# Stepwise mutation of a nanobody against MafB

Target, bacterial MafB: MPEKTVVNQPVGLGSTGRTIPNNLNEKLAMEQALSNPAVGRSLDIPMTDSRWPASDGWVKMSQNINGIEIHYLRNTNTGAVDDFKFK

Starting nanobody, numbered sequentially along the chain: QVQLQESGGGLVQAGGSLRLSCAVSGSVSSLFLYGWYRQAPGKQREFVASIDRGGTPYYRDSVKGRFTISRDNAKNTVYLQMNSLKPEDTAVYYCNAGSFSLDDGIIRDTYWGQGTQVTVSS

The predicted pose of the binder on its target:
């Protein structure tokens, strides 16, 4: 539980978008992203949600796996990740 | 189910060294991030160091250059080598690990050890 951020579970059971896959390809893609979140690319999109302040190190991340676009957040100071969702 | 057990804490004089160990057992293959946090009396728990599945370490600024996090995958053990200890490093140190999984949605699992006391006397 990082002191600079709310605990890894402050948003409860969900995220800011869709987390339930519509088909097998989406399921496999999300499983891959969850298993290795550090290999994504950072997005140059500002953090605006106060649950994940940029000042604490949070940045928006993306992985595209078999055409499935997945966004999430990564803390560059701690390596923590959160808010996985399909786009 | 993952269990974490810290060891290696103790009393040490300023300038000294300690090595903390965190033995990780259970369903360890899904863990993507291991960390050390600390909490002094009357203060909030704070991040100290972490290491991801790929071996990339992260450090709180005040410990960079003095502390080194490492992992032995064969032993499922995470270490925190603490050198040049200061009285300000006095705290209970907790090992932490995290995973996400996908079931009927995304499940976040966060695991904590029970802590090991580090006391640095001046």
């Amino acid at each position: 539980m990082p002191e600079k951020t709310v605990v890894n579970q402050p948003v409860g059971l969900g995220s800011t978008g869709r987390t339930i896959p519509n088909n097998l390809n989406e399921k496999l893609a999300m499983e891959q992203a969850l298993s290795n979140p550090a290999v994504g690319r950072s997005l140059d999109i500002p953090m605006t949600d106060s649950r994940w302040p940029a000042s604490d190190g949070w940045v928006k991340m993306s992985q595209n796996i078999n055409g499935i676009e997945i966004h999430y957040l990564r803390n560059t100071n701690t390596g923590a990740v959160d808010d996985f969702k399909f786009k | 189910q993952v269990q974490l057990q810290e060891s290696g804490g103790g009393l040490v004089q300023a300038g000294g060294s300690l090595r903390l160990s965190c033995a990780v057992s259970g369903s360890v293959s899904s863990l993507f991030l291991y960390g050390w946090y600390r909490q002094a009396p009357g203060k909030q728990r704070e991040f100290v160091a972490s290491i991801d599945r790929g071996g990339t370490p992260y450090y709180r600024d005040s410990v960079k250059g003095r502390f080194t996090i490492s992992r032995d995958n064969a032993k499922n053990t995470v270490y925190l080598q603490m050198n040049s200890l200061k009285p300000e490093d006095t705290a209970v140190y907790y090992c932490n690990a995290g995973s996400f999984s996908l079931d009927d949605g995304i499940i976040r699992d966060t695991y904590w050890g029970q802590g090991t006391q580090v006391t640095v006397s001046s």

Every structure and every effect on binding described here was predicted by computation, and none was measured.

## Step 1: L33P

The binder's L33, in CDR1, rested against target G79 and A80. Replacing it with proline brought a predicted loss, so the starting design remained the template.

P33 reached only A80, the binder shifted, and its L102 left target P21, K27 and M30 for L34. Proline restricts the backbone, which may explain how one mutation disturbed a different loop.

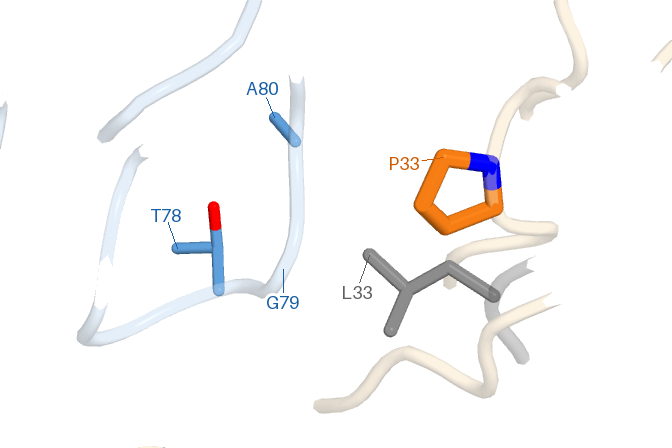
L33P beside target T78, G79 and A80, with the old side chain gray, the new one orange and target residues blue. Each close-up shows one of several predicted models, with close polar atoms joined by dashes; the text counts only contacts that most of the models share.

## Step 2: S50T+N96D

In CDR2, S50 hydrogen-bonded to the backbone of target T78, while N96 in CDR3 had no lasting contact. Mutating both gave a predicted loss, and the pair was dropped.

T50 kept the hydrogen bond and D96 still had no steady partner. The binder moved, but the contacts did not explain the result.

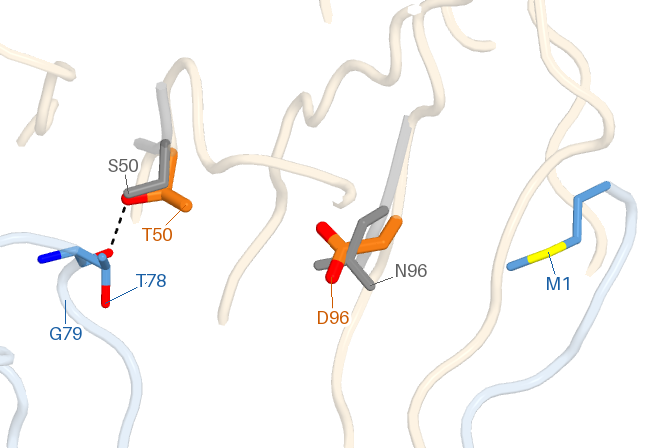
S50T+N96D with target M1, T78 and G79.

## Step 3: F32V+D104E

The ring of F32 in CDR1 lay against target P37 and V81, and D104 in CDR3 grazed target I20. This step produced a predicted gain and became the template.

V32 now touched target S35, while E104 remained peripheral. A smaller side chain may have fitted better at the end of the target helix, although neither mutation was tested alone.

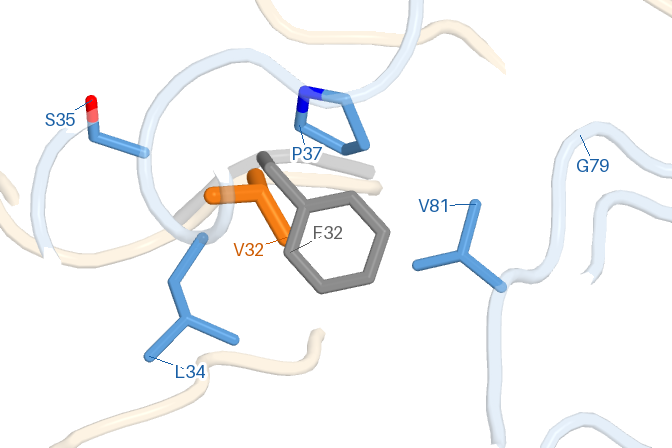
F32V near target L34, S35, P37 and V81.

## Step 4: Y58Q+T110P

Y58 in CDR2 hydrogen-bonded to target R74 and covered the turn from T76 to G79. T110 in CDR3 had no stable partner. A predicted loss followed their replacement, leaving the template unchanged.

Q58 retained only target T78, and P110 met target E3 as the binder repositioned. Glutamine probably could not replace the broad face of a ring, though the proline may also have mattered.

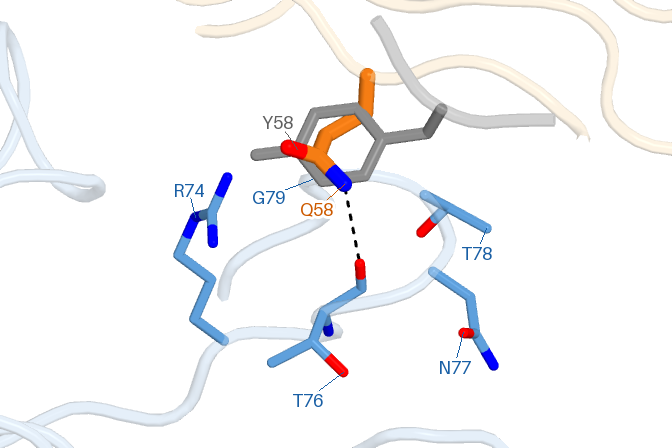
Y58Q with target R74 and T76 through G79.

## Step 5: V32I+I107V

The binder's V32 touched target S35, whereas I107 in CDR3 made no consistent contact. Exchanging their side chains yielded a predicted gain, and both mutations were carried forward.

In an adjusted pose, I32 spanned target S35 and P37, and V107 brushed target T5 and V6. Either could have helped, so the extra contact at position 32 did not settle the cause.

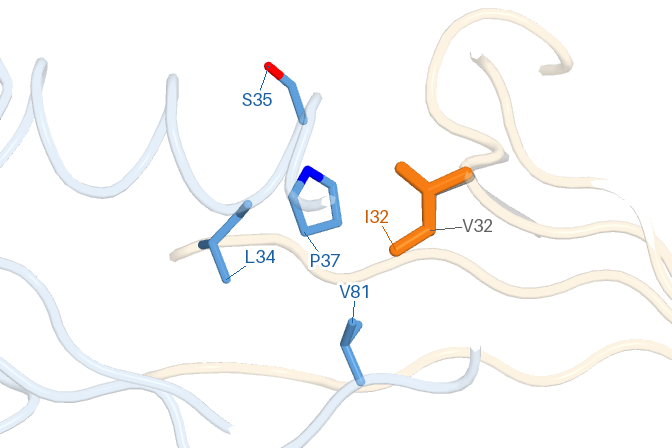
V32I beside target L34, S35, P37 and V81.

## Step 6: I106S+R108K

In CDR3, I106 nestled against target V7, T19, M30 and F84, and R108 formed a salt bridge with target D82. Their backbones also hydrogen-bonded to those of target V7 and T5, respectively. The double mutation was set aside after a predicted loss.

S106 and K108 made only glancing contacts, without those bonds. Serine was probably too small and polar for the hydrophobic patch, and lysine preserved the charge without preserving the bridge.

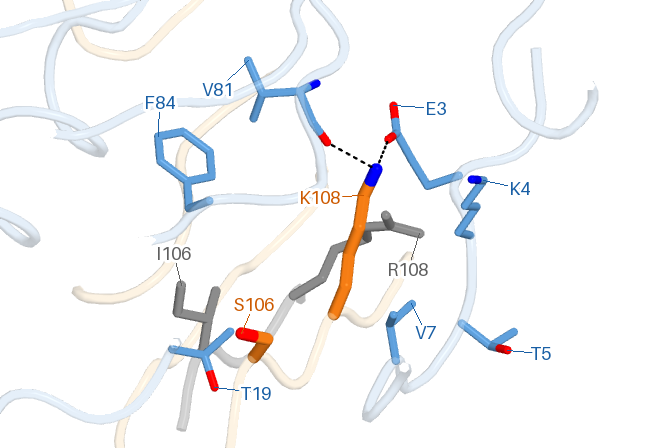
I106S+R108K with target T5, V7, T19, V81 and F84.

## Step 7: L33Q+R108K

This step changed the binder's L33, which lay on target G79 and A80, along with R108, the partner of target T5 and D82. It gave a predicted loss, and the template stood.

Q33 hydrogen-bonded to the backbone of target T78 and G79, but K108 again missed D82. The new bonds apparently did not repay the lost packing and salt bridge.

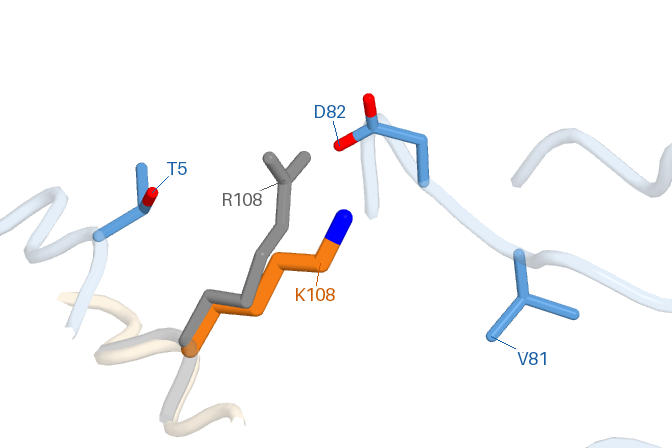
R108K near target T5, V81 and D82.

## Step 8: R53E

R53 in CDR2 hydrogen-bonded to the backbone of target S35. Reversing its charge led to a predicted gain, and E53 joined the template.

The glutamate settled along target N36, P37 and A38 and hydrogen-bonded to the A38 backbone. Since those residues are uncharged, the likely benefit was a closer fit and a well-placed hydrogen-bond acceptor.

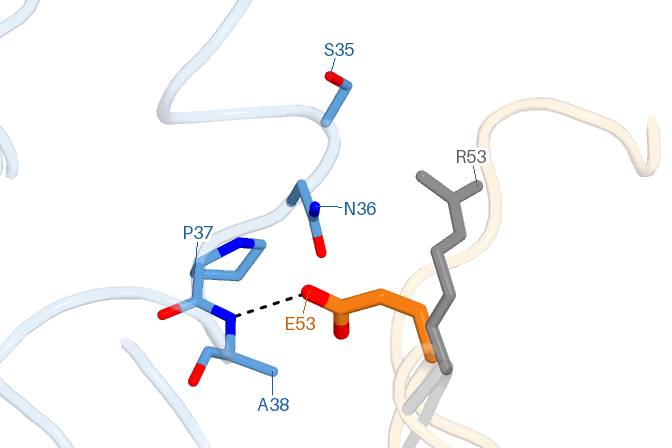
R53E alongside target S35, N36, P37 and A38.

## Step 9: E53M+S101G

The binder's E53, lying along target N36 to A38, was mutated together with S101 in CDR3, which skimmed target L34. The predicted loss was large, and neither mutation was kept.

M53 touched only N36, while G101 still skimmed L34. Methionine could not reproduce the carboxylate's hydrogen bond, and glycine may also have loosened CDR3.

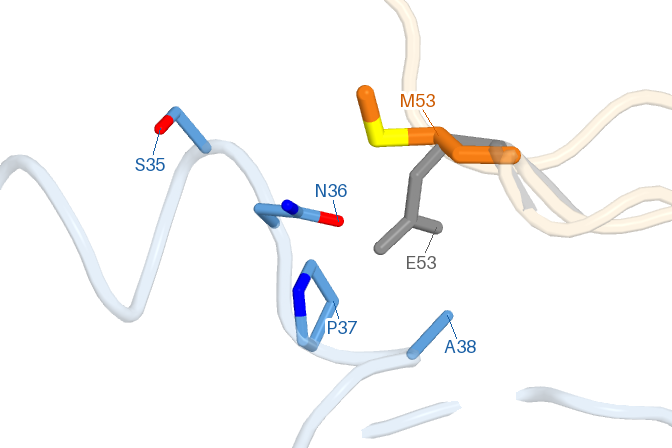
E53M with target S35 through A38.

## Step 10: L33G+E53R

In the template, L33 covered target G79 and A80, and E53 engaged target N36 to A38. Removing the first side chain and restoring arginine at the second caused a large predicted loss, so the template stayed.

G33 had no lasting contact, R53 only grazed target S35, and the shifted binder's I32 left target S35 and P37. Weakening two neighbouring loops probably unseated this edge of the interface.

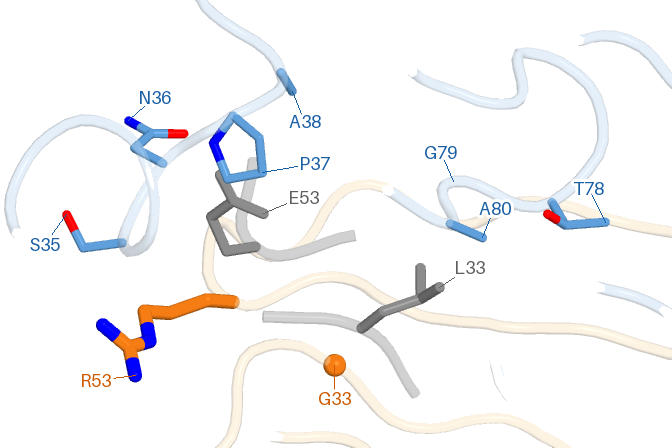
L33G+E53R with target S35 through A38 and T78 through A80.

## Step 11: E53A+I106F

Alanine replaced the binder's E53, which met target N36 to A38, and phenylalanine replaced I106, which met target T19, M30 and F84. The result was a large predicted loss, and both were discarded.

The binder moved, leaving A53 on target S35 and F106 on T19 alone. The ring may have been too bulky for its patch, compounding the removal of the glutamate's hydrogen bond.

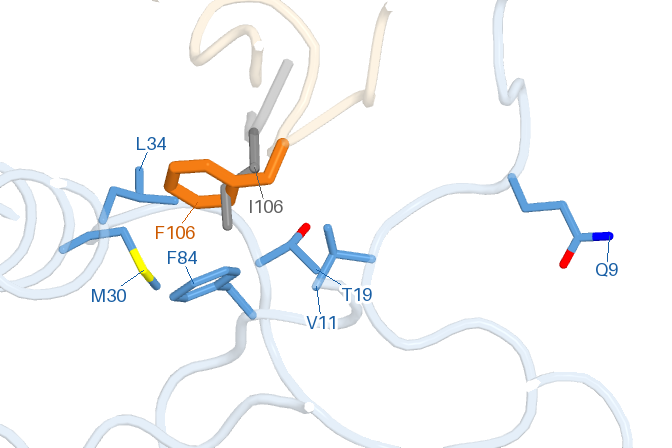
I106F near target T19, M30, L34 and F84.

## Step 12: F100H+R108Y

F100 in CDR3 sat among target L34, V81 and F84, while R108 paired with target D82. Their mutation left the template in place, with a large predicted loss for the variant.

In the altered pose, H100 no longer reached F84 and Y108 only brushed D82. A new salt bridge between binder D52 and target R74 apparently could not offset a more polar ring and a missing charge.

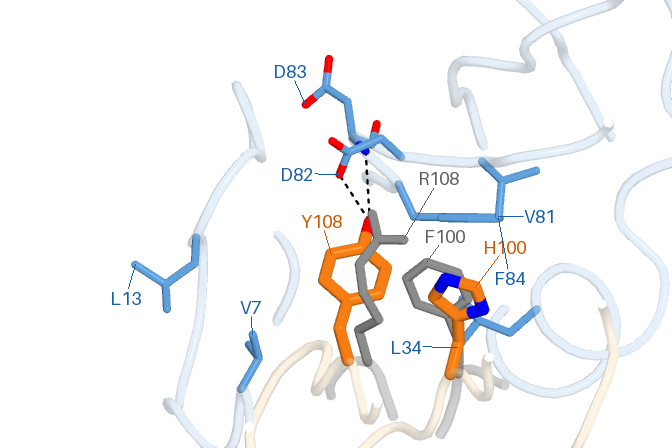
F100H+R108Y with target L34, V81, D82 and F84.

## Step 13: F100Y+L102N

The binder's F100, on target L34, V81 and F84, was next mutated with its CDR3 neighbour L102, which leaned on target P21, K27, M30 and E31. A large predicted loss ruled out the pair.

Y100 kept the ring's contacts, added target V7 and hydrogen-bonded to the V81 backbone, but N102 hardly reached the target. Lost leucine packing was the likelier cause, although tyrosine was never tested alone.

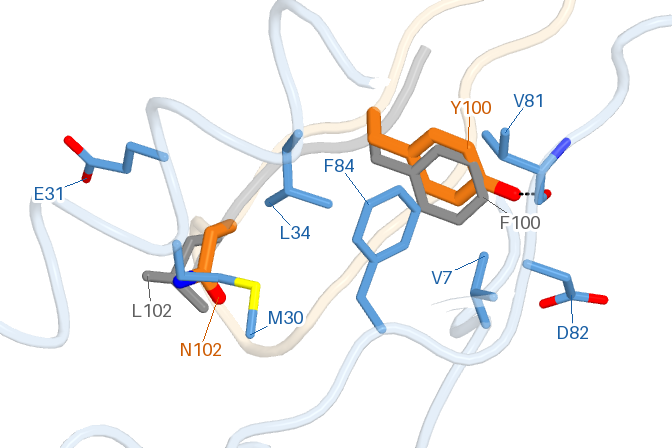
F100Y+L102N with target V7, M30, E31, L34, V81 and F84.

## Step 14: I32V

The binder's I32, against target S35 and P37, was shortened back to valine. Predicted binding was essentially unchanged, and the template kept isoleucine.

V32 held both contacts, so the extra carbon seemed dispensable. This hinted that I107V had contributed in step 5, though the template had since acquired E53.

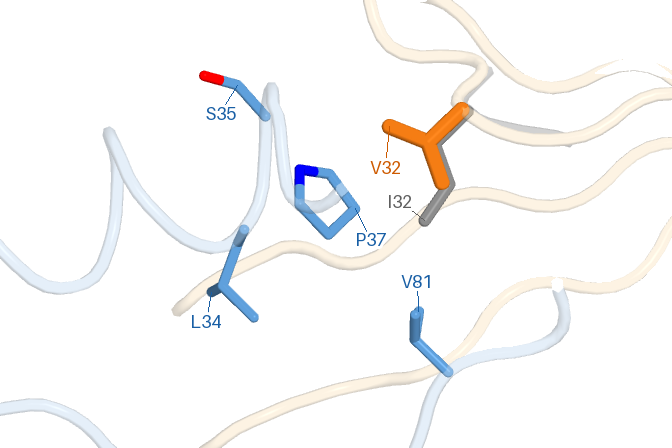
I32V beside target L34, S35, P37 and V81.

## Step 15: I32P

The same I32, touching target S35 and P37, was changed to proline. This mutation carried a large predicted loss and was not retained.

P32 kept only P37. Because the similarly sized valine had been tolerated, proline's constrained backbone and missing amide hydrogen were more plausible causes than size.

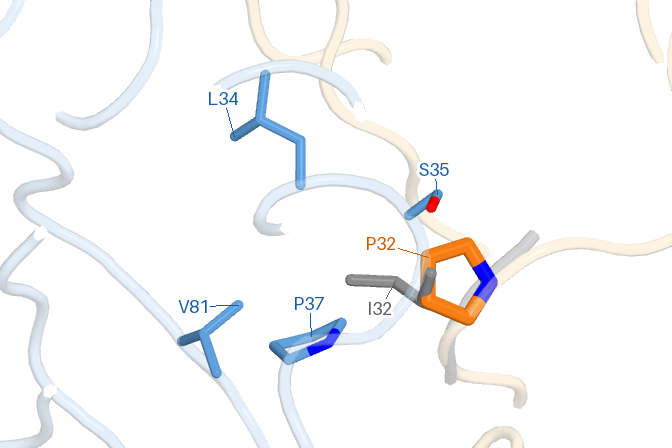
I32P near target L34, S35, P37 and V81.

## Step 16: S99R+I106V

S99 in CDR3 had no regular partner, while I106 contacted target T19, M30 and F84. The step brought no clear predicted gain or loss, so the template remained.

R99 found no partner either, and V106 kept all three contacts while adding target L34. Unlike serine or phenylalanine, valine resembles isoleucine in shape and hydrophobicity, which probably preserved the fit.

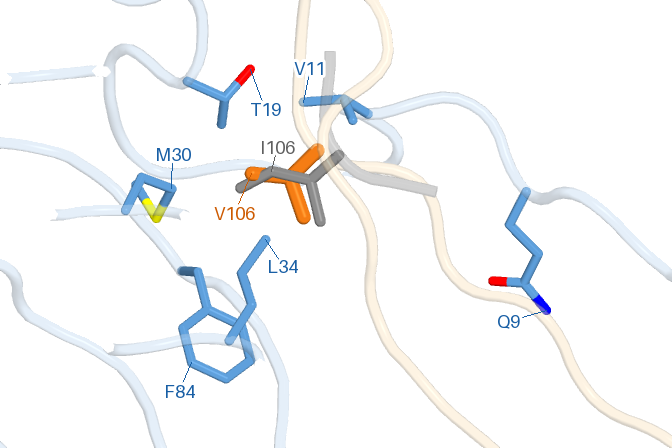
I106V with target T19, M30, L34 and F84.

## Step 17: V107L

The binder's V107 lightly touched target Q9. With leucine there, predicted binding stayed about level, and valine was retained.

L107 had no steady contact, although binder R108 gained a hydrogen bond to the backbone of target V81. This position seemed to offer little direct packing.

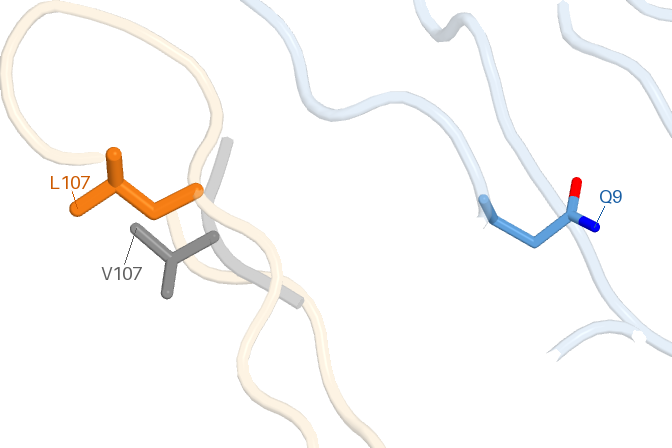
V107L beside target Q9.

## Step 18: Y58L+Y59H

In CDR2, Y58 bonded to target R74 and covered T76 to G79, while Y59 grazed target N77. Replacing both tyrosines resulted in a large predicted loss, and the template was kept.

L58 touched only target T78, H59 had no stable contact, and the binder shifted. The resemblance to step 4 suggested that this turn favored tyrosine's ring and hydroxyl, though both steps included a second mutation.

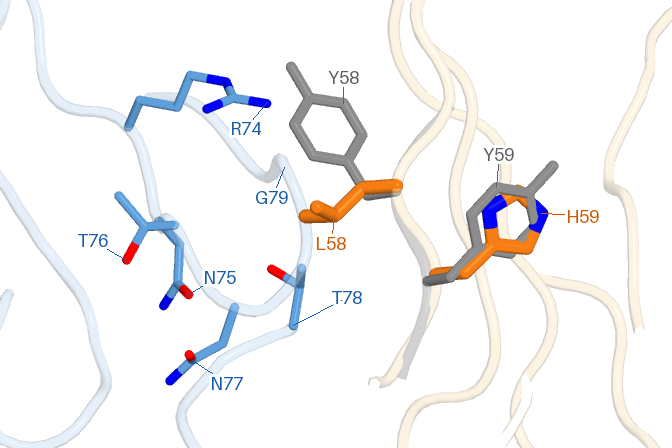
Y58L+Y59H with target R74 through G79, the old binder overlaid on the new pose.

## The resulting design: F32I+R53E+D104E+I107V

The template from step 8 was the best overall, with a large predicted gain over the start and a confidently modelled interface.

Final nanobody: QVQLQESGGGLVQAGGSLRLSCAVSGSVSSLILYGWYRQAPGKQREFVASIDEGGTPYYRDSVKGRFTISRDNAKNTVYLQMNSLKPEDTAVYYCNAGSFSLDEGIVRDTYWGQGTQVTVSS

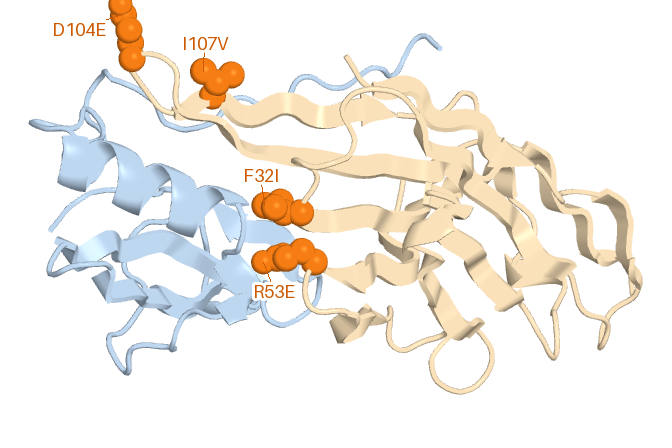
The final complex, with MafB pale blue, the binder pale orange and side chains that differ from the start as orange spheres.

## What MafB wanted from a binder

In CDR3, the predictions favored hydrophobic packing around target M30, L34, V81 and F84, supplied by phenylalanine at 100, leucine at 102, and isoleucine or valine at 106. Arginine at 108 made a salt bridge to target D82 that neither lysine nor tyrosine reproduced.

Along target R74 to A80, they favored keeping the binder's Y58 and L33, supported by F47 packing and a hydrogen bond from S50. Near target S35 to A38, they favored isoleucine or valine at binder position 32 and glutamate at 53, the only mutation to give a predicted gain alone.

The clearest thing to avoid was proline at binder position 32 or 33. Polar replacements at 102 or 106, a ring at 106, and removal of Y58 or R108 also accompanied predicted losses, though always alongside a second mutation.